# Side-chain replacements in a minibinder against a YbgC/FadM thioesterase

The target was a YbgC/FadM family acyl-CoA thioesterase from Sphingomonadaceae.

Target sequence: MTDLSKPYRGGLVGKTHQFALTVYFEDTDTAQIVYYANYLKFMDRARTDMLQCVGIDHAAVHIEGGGAYAVAEVNIRYLRSAHVGDDLLVLTELREVRAASIRVHQRVMRGAEKLAEAEVTAAFLTPQGRPQRQPRDWMDTFNSLVVQEG

Starting minibinder: MEVYVTIRGFLSGFDYDLALEALDEALRHYEAGDIEGMKELVARFNEENTTDPDKPPVFLSIQPPQ

Modelled complex:
């Protein structure tokens, strides 16, 4: 059942996290085409939602001084433009779990059409900006979700 | 357009949002056919944001398709 008083959350379908969004004018340039950087912002939001879906409150951890994830590396391929009014689906799959980082595969889809595809490495940092070991229960959860590249 | 982009940050001192702004600017040059302008902007961004001379990572790399 949908509770409109609560914000939208994506979800897991198997080991693939799915996060839907609509492109608004603020996401686009003067030709109503999504800014290249905004694909990465959509992907960032999807990664945060995935953490919440598996019980990791990233914002709460950061506020309590426990650290935060930061993007260490992105490799992205831009394939097709997205336009104002498009409904997009961000797909996220875990590929690799390391002591202080995770690597994910993300796709931005419009229906069956792939608009962008990326590999993103996120490192878990101390408040001072140094890599630190991820909590064991998080790593166990992530390892249960790893999908090998097809 | 099919373009391959790598953004790589050093965990200390790197500003991802600045890299995203540079990405948008560089790709506008690429779309306009101004490849020299794109390369100059990428090189300048990387020079200003690289802090490890022994392993100068590319903060931003934009490669056309093969």
């Amino acid at each position: 059942m949908t509770d409109l008083s609560k914000p939208y959350r994506g979800g897991l379908v198997g080991k693939t996290h799915q996060f839907a969004l609509t492109v608004y004018f603020e996401d686009t340039d003067t030709a109503q085409i999504v800014y290249y950087a905004n694909y990465l912002k959509f992907m960032d939001r999807a990664r945060t939602d995935m953490l919440q879906c598996v019980g990791i409150d990233h914002a709460a951890v950061h506020i309590e001084g426990g650290g935060a994830y930061a993007v260490a590396e992105v490799n992205i391929r831009y394939l097709r433009s997205a336009h104002v009014g498009d409904d997009l689906l961000v797909l996220t799959e875990l590929r690799e779990v390391r002591a202080a980082s995770i690597r994910v595969h993300q796709r931005v889809m419009r229906g069956a059409e792939k608009l962008a595809e990326a590999e993103v490495t996120a490192a878990f940092l101390t408040p001072q900006g140094r890599p630190q070991r991820q909590p064991r229960d998080w790593m166990d959860t992530f390892n249960s979700l790893v999908v090998q590249e097809g | 357009m099919e373009v391959y982009v790598t953004i790589r940050g050093f965990l200390s001192g790197f500003d991802y949002d600045l890299a995203l702004e540079a990405l948008d600017e560089a790709l506008r040059h690429y779309e306009a056919g101004d490849i020299e302008g794109m390369k100059e902007l990428v090189a300048r961004f990387n020079e200003e944001n690289t802090t490890d001379p022994d392993k100068p990572p590319v903060f931003l790399s934009i490669q056309p398709p093969q």

All structures and binding effects described here were predicted by computation, not measured.

## E31D and N46T

The first trial, E31D with N46T, left predicted binding essentially unchanged, and the starting design remained the current lead. In the binder's first helix, the shorter D31 still lay against target Y36 and hydrogen-bonded to it, as glutamate had. Position 46, in the second helix, made no lasting target contact with either side chain.

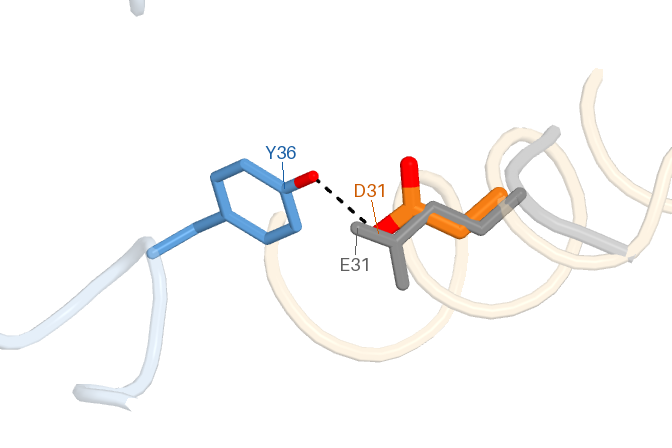
E31D beside target Y36, with the old side chain in gray, the new one in orange and target residues in blue. In every panel, a dashed line is a polar contact in that particular model; the text follows the consensus of the predictions, so the two can differ.

## L20Y and D24N

Together, L20Y and D24N were favored by the calculation, and the variant became the current lead. Both helix positions kept their partners. Y20 rested on target A37, L40 and K41, while N24 lay against target Y35 and A37 and hydrogen-bonded to the backbone of Y36 and A37. Binder V3 and L23 gained contacts with target Y78 and A37, respectively. A larger ring and a neutral amide may have fitted more snugly, but their contributions could not be separated.

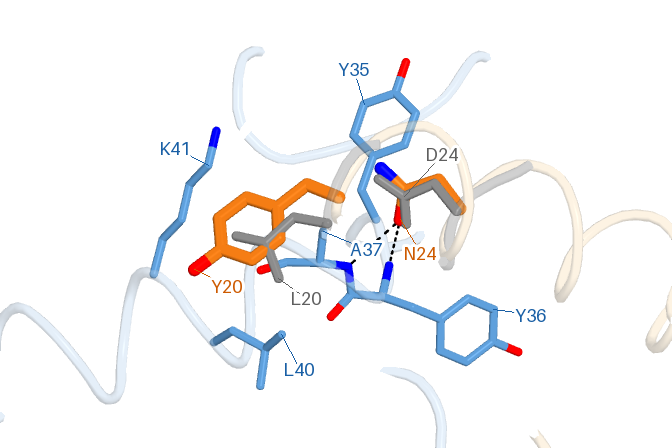
D24N and L20Y with target Y35, Y36, A37, L40 and K41.

## V5A and N24T

The modelled interaction became weaker with V5A and N24T. In the binder's first strand, A5 preserved the backbone hydrogen bond to target I76 but lost valine's packing against I76 and Y78. T24 no longer packed against target A37 or bonded to the Y36 backbone. Either loss could have outweighed a new hydrogen bond from binder Y16 to target D44.

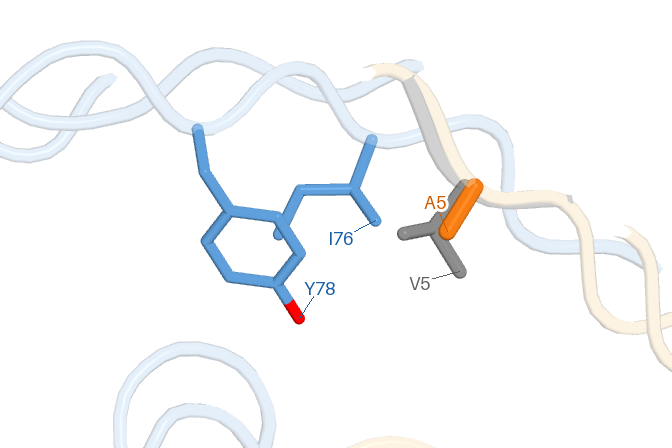
V5A with target I76 and Y78.

## R8F and L27I

R8F combined with L27I was predicted to impair binding. Strand residue F8 lay against target E73 as arginine had, though without a positive charge to complement the acid. Helix residue I27 kept target Y36 but no longer reached Y78. Lost charge or isoleucine's branching near the backbone might have been responsible.

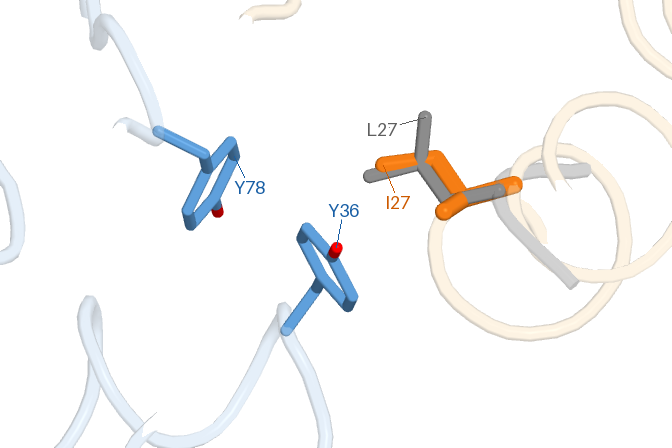
L27I with target Y36 and Y78.

## F10Y and L23K

The calculation strongly disfavored F10Y with L23K, and the binder could no longer be placed reliably. In the current lead, loop residue F10 touched target A72 and helix residue L23 touched target A37. Both replacements brought polar groups to nonpolar contacts. Burying lysine's charge might have been costly, but without a dependable structure this remained conjecture.

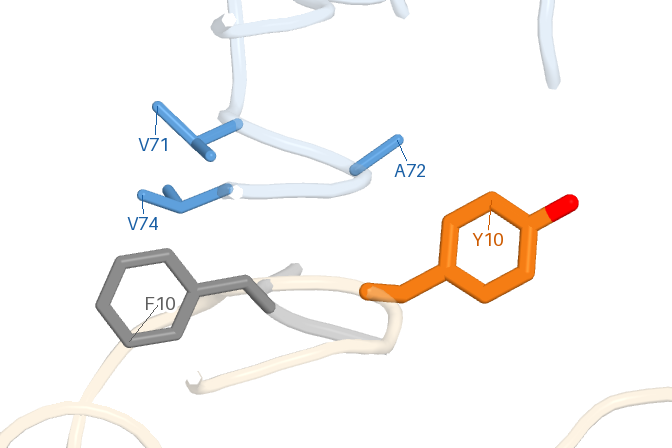
F10Y with target V71, A72 and V74, the variant overlaid on the earlier design's pose.

## L11M and N24I

With L11M and N24I, the modelled interaction was much weaker. Loop residue L11 had only grazed target A70 and V71, and methionine found no stable partner. I24 retained target A37 but lost Y35 and both hydrogen bonds to the target backbone, which a hydrocarbon side chain cannot form. This seemed the likelier cause, although binder E2 also stopped packing against target R77.

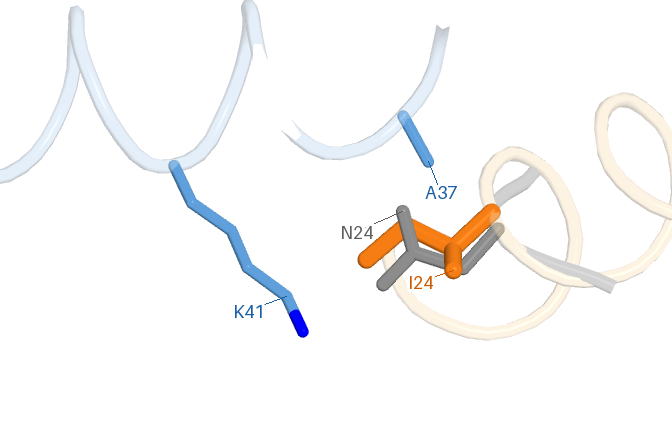
N24I with target A37 and K41, the old binder overlaid on the new pose.

## F10V and Y20D

The pairing of F10V and Y20D was disfavored by the calculation. V10 lost the contact with target A72. D20 kept target A37 and formed a salt bridge with K41, but gave up the ring's packing against L40 and K41. The charge pair may have been a poor substitute for that broad contact.

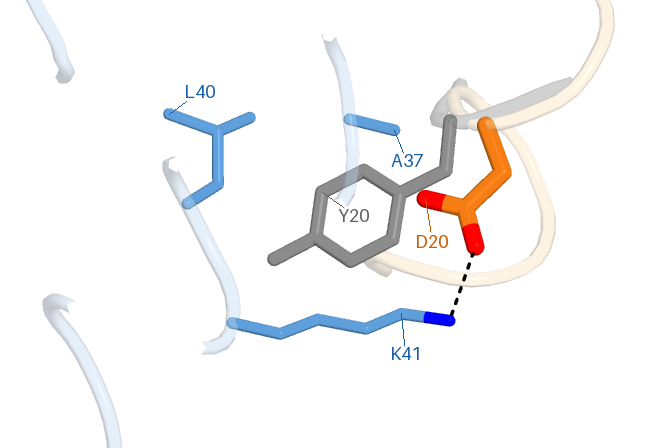
Y20D with target A37, L40 and K41.

## E2T and L27P

E2T and L27P were predicted to impair binding severely, and no credible bound arrangement emerged. Near the binder's N-terminus, E2 had packed against target R77 and L79 and formed a salt bridge with R77, which threonine cannot do. Proline, lacking a backbone NH, probably disrupted the helix where L27 had met target Y36 and Y78.

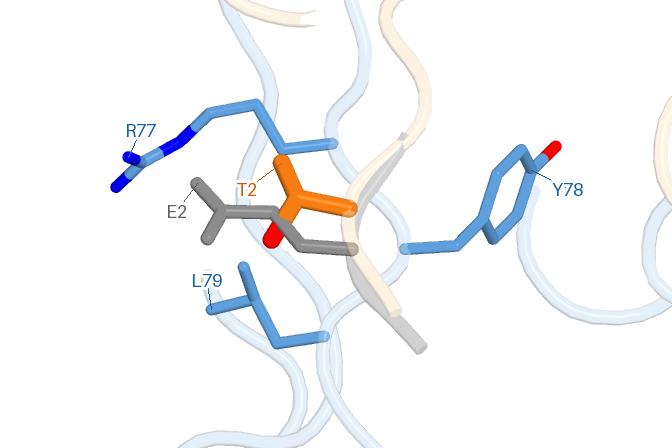
E2T with target R77, Y78 and L79.

## R8Q and E31P

The modelled interaction weakened greatly with R8Q and E31P. Q8 stayed against target E73, although uncharged. P31 lost all steady contact with target Y36, and binder V3 lost its packing against target Y78. Distortion of the helix by proline was a plausible explanation, possibly compounded by the missing charge.

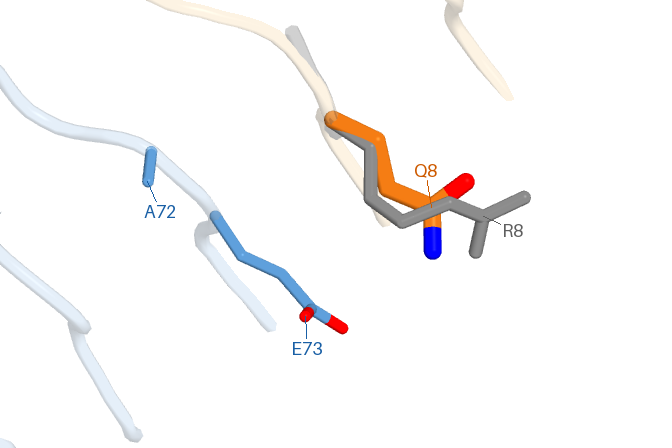
R8Q with target A72 and E73.

## N24W and E31I

N24W with E31I was heavily disfavored by the calculation. W24 touched only target Y35, giving up A37 and the hydrogen bonds to the target backbone. I31 still leaned on target Y36 but could not hydrogen-bond to it. Tryptophan was probably too bulky for a site where a small polar group had approached the main chain.

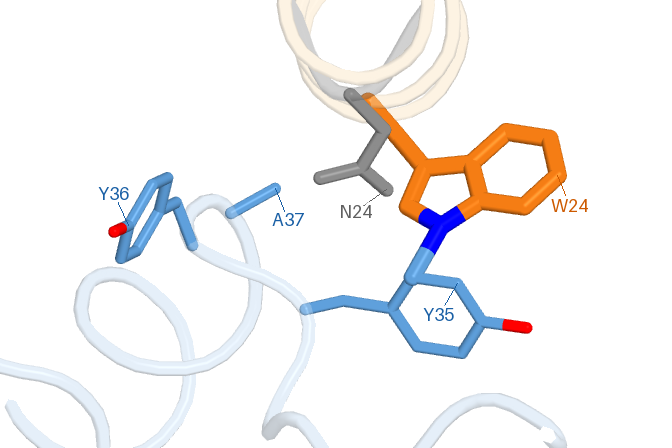
N24W with target Y35, Y36 and A37.

## V3I and L27M

The modelled interaction grew stronger with V3I and L27M, and this variant became the current lead. Strand residue I3 kept its backbone hydrogen bond to target Y78 while shifting its packing from Y78 to Y36. M27 also rested on Y36 and left Y78, so losing that contact was unlikely to explain the earlier L27I result by itself. Binder L23 now packed against Y36 too, and binder E31 reached target I33. Fuller nonpolar enclosure of Y36 may have accounted for the gain.

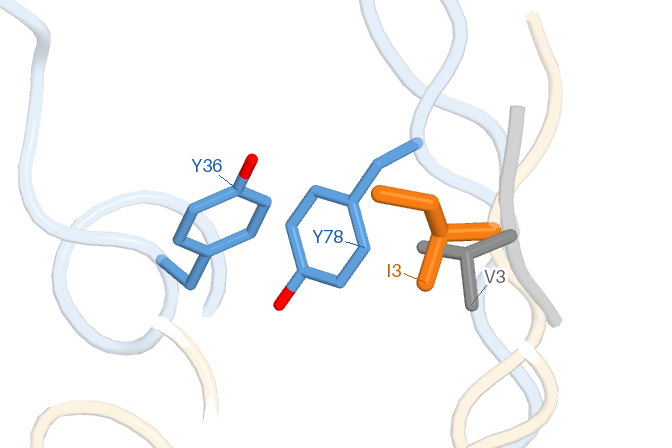
V3I with target Y36 and Y78.

## T6E and I7L

T6E and I7L, both in the first strand, were predicted to impair binding. E6 lost threonine's hydrogen bond to target N75 and brought a negative charge close to target E73, suggesting repulsion. L7 maintained the backbone bond to target V74, whereas binder L11 lost one to target V71.

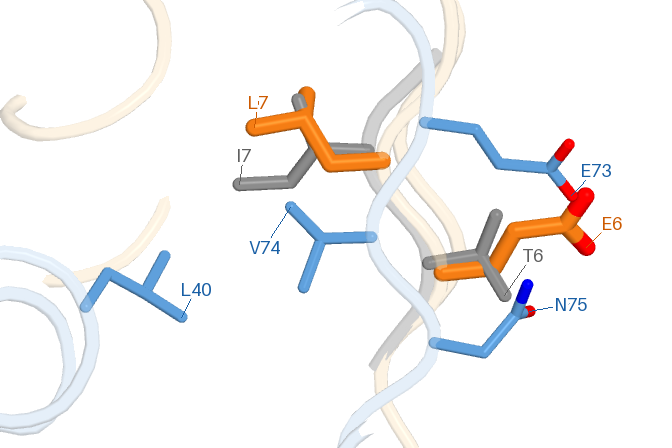
I7L and T6E with target L40, E73, V74 and N75.

## I3Q and R28H

The calculation disfavored I3Q with R28H. Q3 kept the backbone bond to target Y78 but no longer packed against Y36, consistent with a nonpolar preference there. Helix residue R28 had only brushed target D29 and T30, and histidine made no persistent contact. Binder N24 and E31 also lost packing against target A37 and I33, respectively.

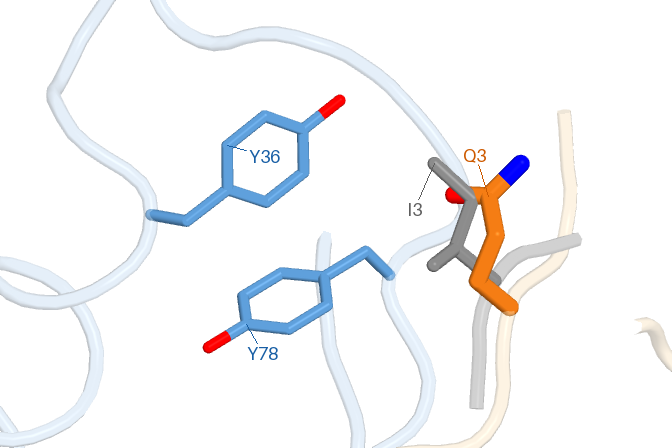
I3Q with target Y36 and Y78.

## I3Y and T6L

A large predicted impairment of binding followed I3Y and T6L. Y3 lost both target Y36 and the backbone bond to Y78, only skimming I76 and R77. L6 lost the hydrogen bond to target N75 and made only glancing contact with E73 and V74. Binder E2 lost its salt bridge, and F10 its packing against target A72 and A123, suggesting that the larger side chains had displaced the whole strand.

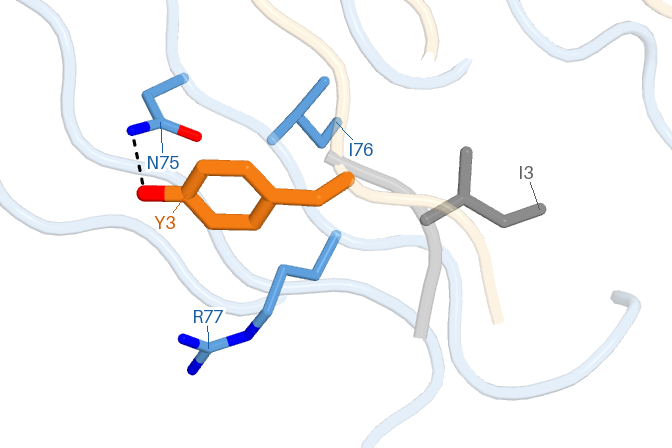
I3Y with target N75, I76 and R77, the old binder overlaid on the new pose.

## E2D and E31L

E2D with E31L made little difference to the modelled interaction, and the current lead was retained. D2 preserved the salt bridge to target R77 but no longer reached L79. L31 kept target I33 while losing both packing and hydrogen bonding with Y36. That bond thus appeared dispensable, pointing to position 24 as the likelier problem in the N24W and E31I trial.

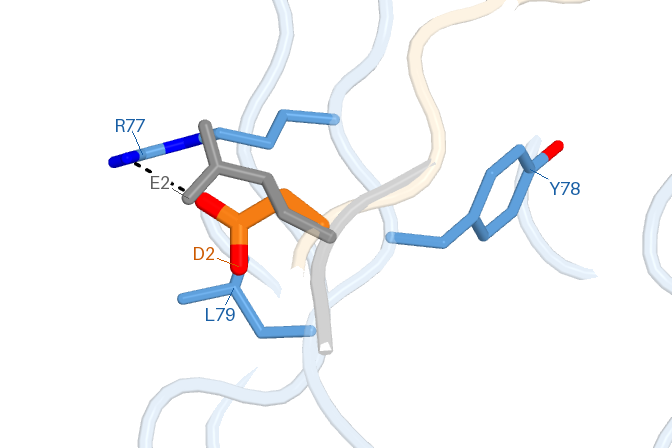
E2D with target R77, Y78 and L79.

## F10K and A22G

F10K and A22G were predicted to improve binding and were carried forward. F10 had packed against target A72, A123 and L125, whereas K10 only grazed A72. Helix position 22 had no steady target contact before or after. Binder L11 now packed against target A123 and P131, and binder F14 took over from it in backbone bonding to target V71. This loop rearrangement may have supplied the gain, which the replaced residues' own contacts did not explain. It also suggested that losing phenylalanine was not in itself the problem in the F10Y and F10V trials.

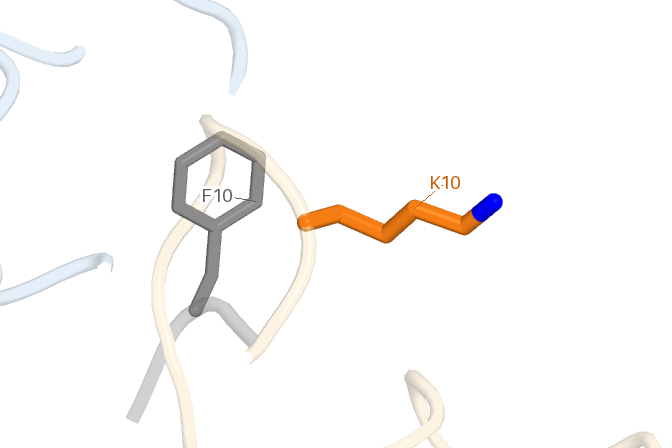
F10K, with the old binder overlaid on the new pose and no target residue near enough to draw.

## The resulting design

The best design carried V3I, F10K, L20Y, A22G, D24N and L27M. Its interface was confidently modelled, and the calculation favored it far above the starting design.

Final sequence: MEIYVTIRGKLSGFDYDLAYEGLNEAMRHYEAGDIEGMKELVARFNEENTTDPDKPPVFLSIQPPQ

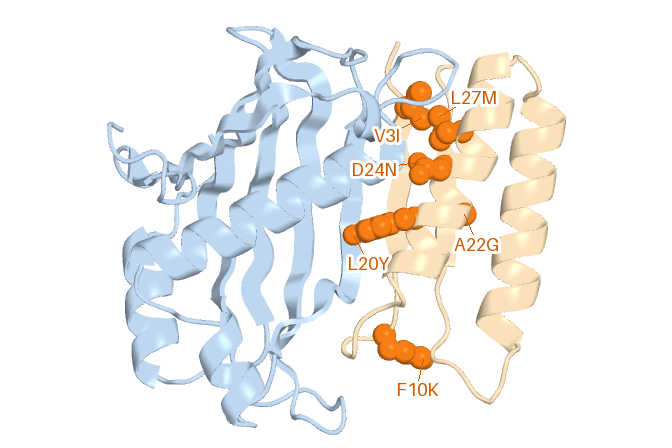
The whole final complex, with the target in pale blue, the binder in pale orange and side chains that differ from the start as orange spheres.

## What the predictions favored

Because replacements came in pairs, preferences at single positions remained inferences. The predictions favored a binder strand and loop running along target residues 71–78, with backbone hydrogen bonds from binder positions 3, 5, 7, 9 and 14. This segment was best served by an acid at 2 for target R77, medium-sized branched hydrocarbons at 3 and 5, threonine at 6 for target N75, and arginine at 8 beside target E73. Binder L11 covered target A123 and P131, while F14 and Y16 met target V71. Position 10 needed no aromatic ring.

On the helix, the predictions favored a large side chain such as tyrosine at 20, over target A37, L40 and K41, and nonpolar residues at 23 and 27 around target Y36. Position 24 called for a small polar group, preferably asparagine, bonding to the backbone of target Y36 and A37. Position 31 tolerated glutamate, aspartate or leucine.

The features to avoid, by these calculations, were proline in the helix, charge at 20 or 23, branched or bulky residues at 24, glutamine or tyrosine at 3, alanine at 5, and leucine or an acid at 6, near target E73.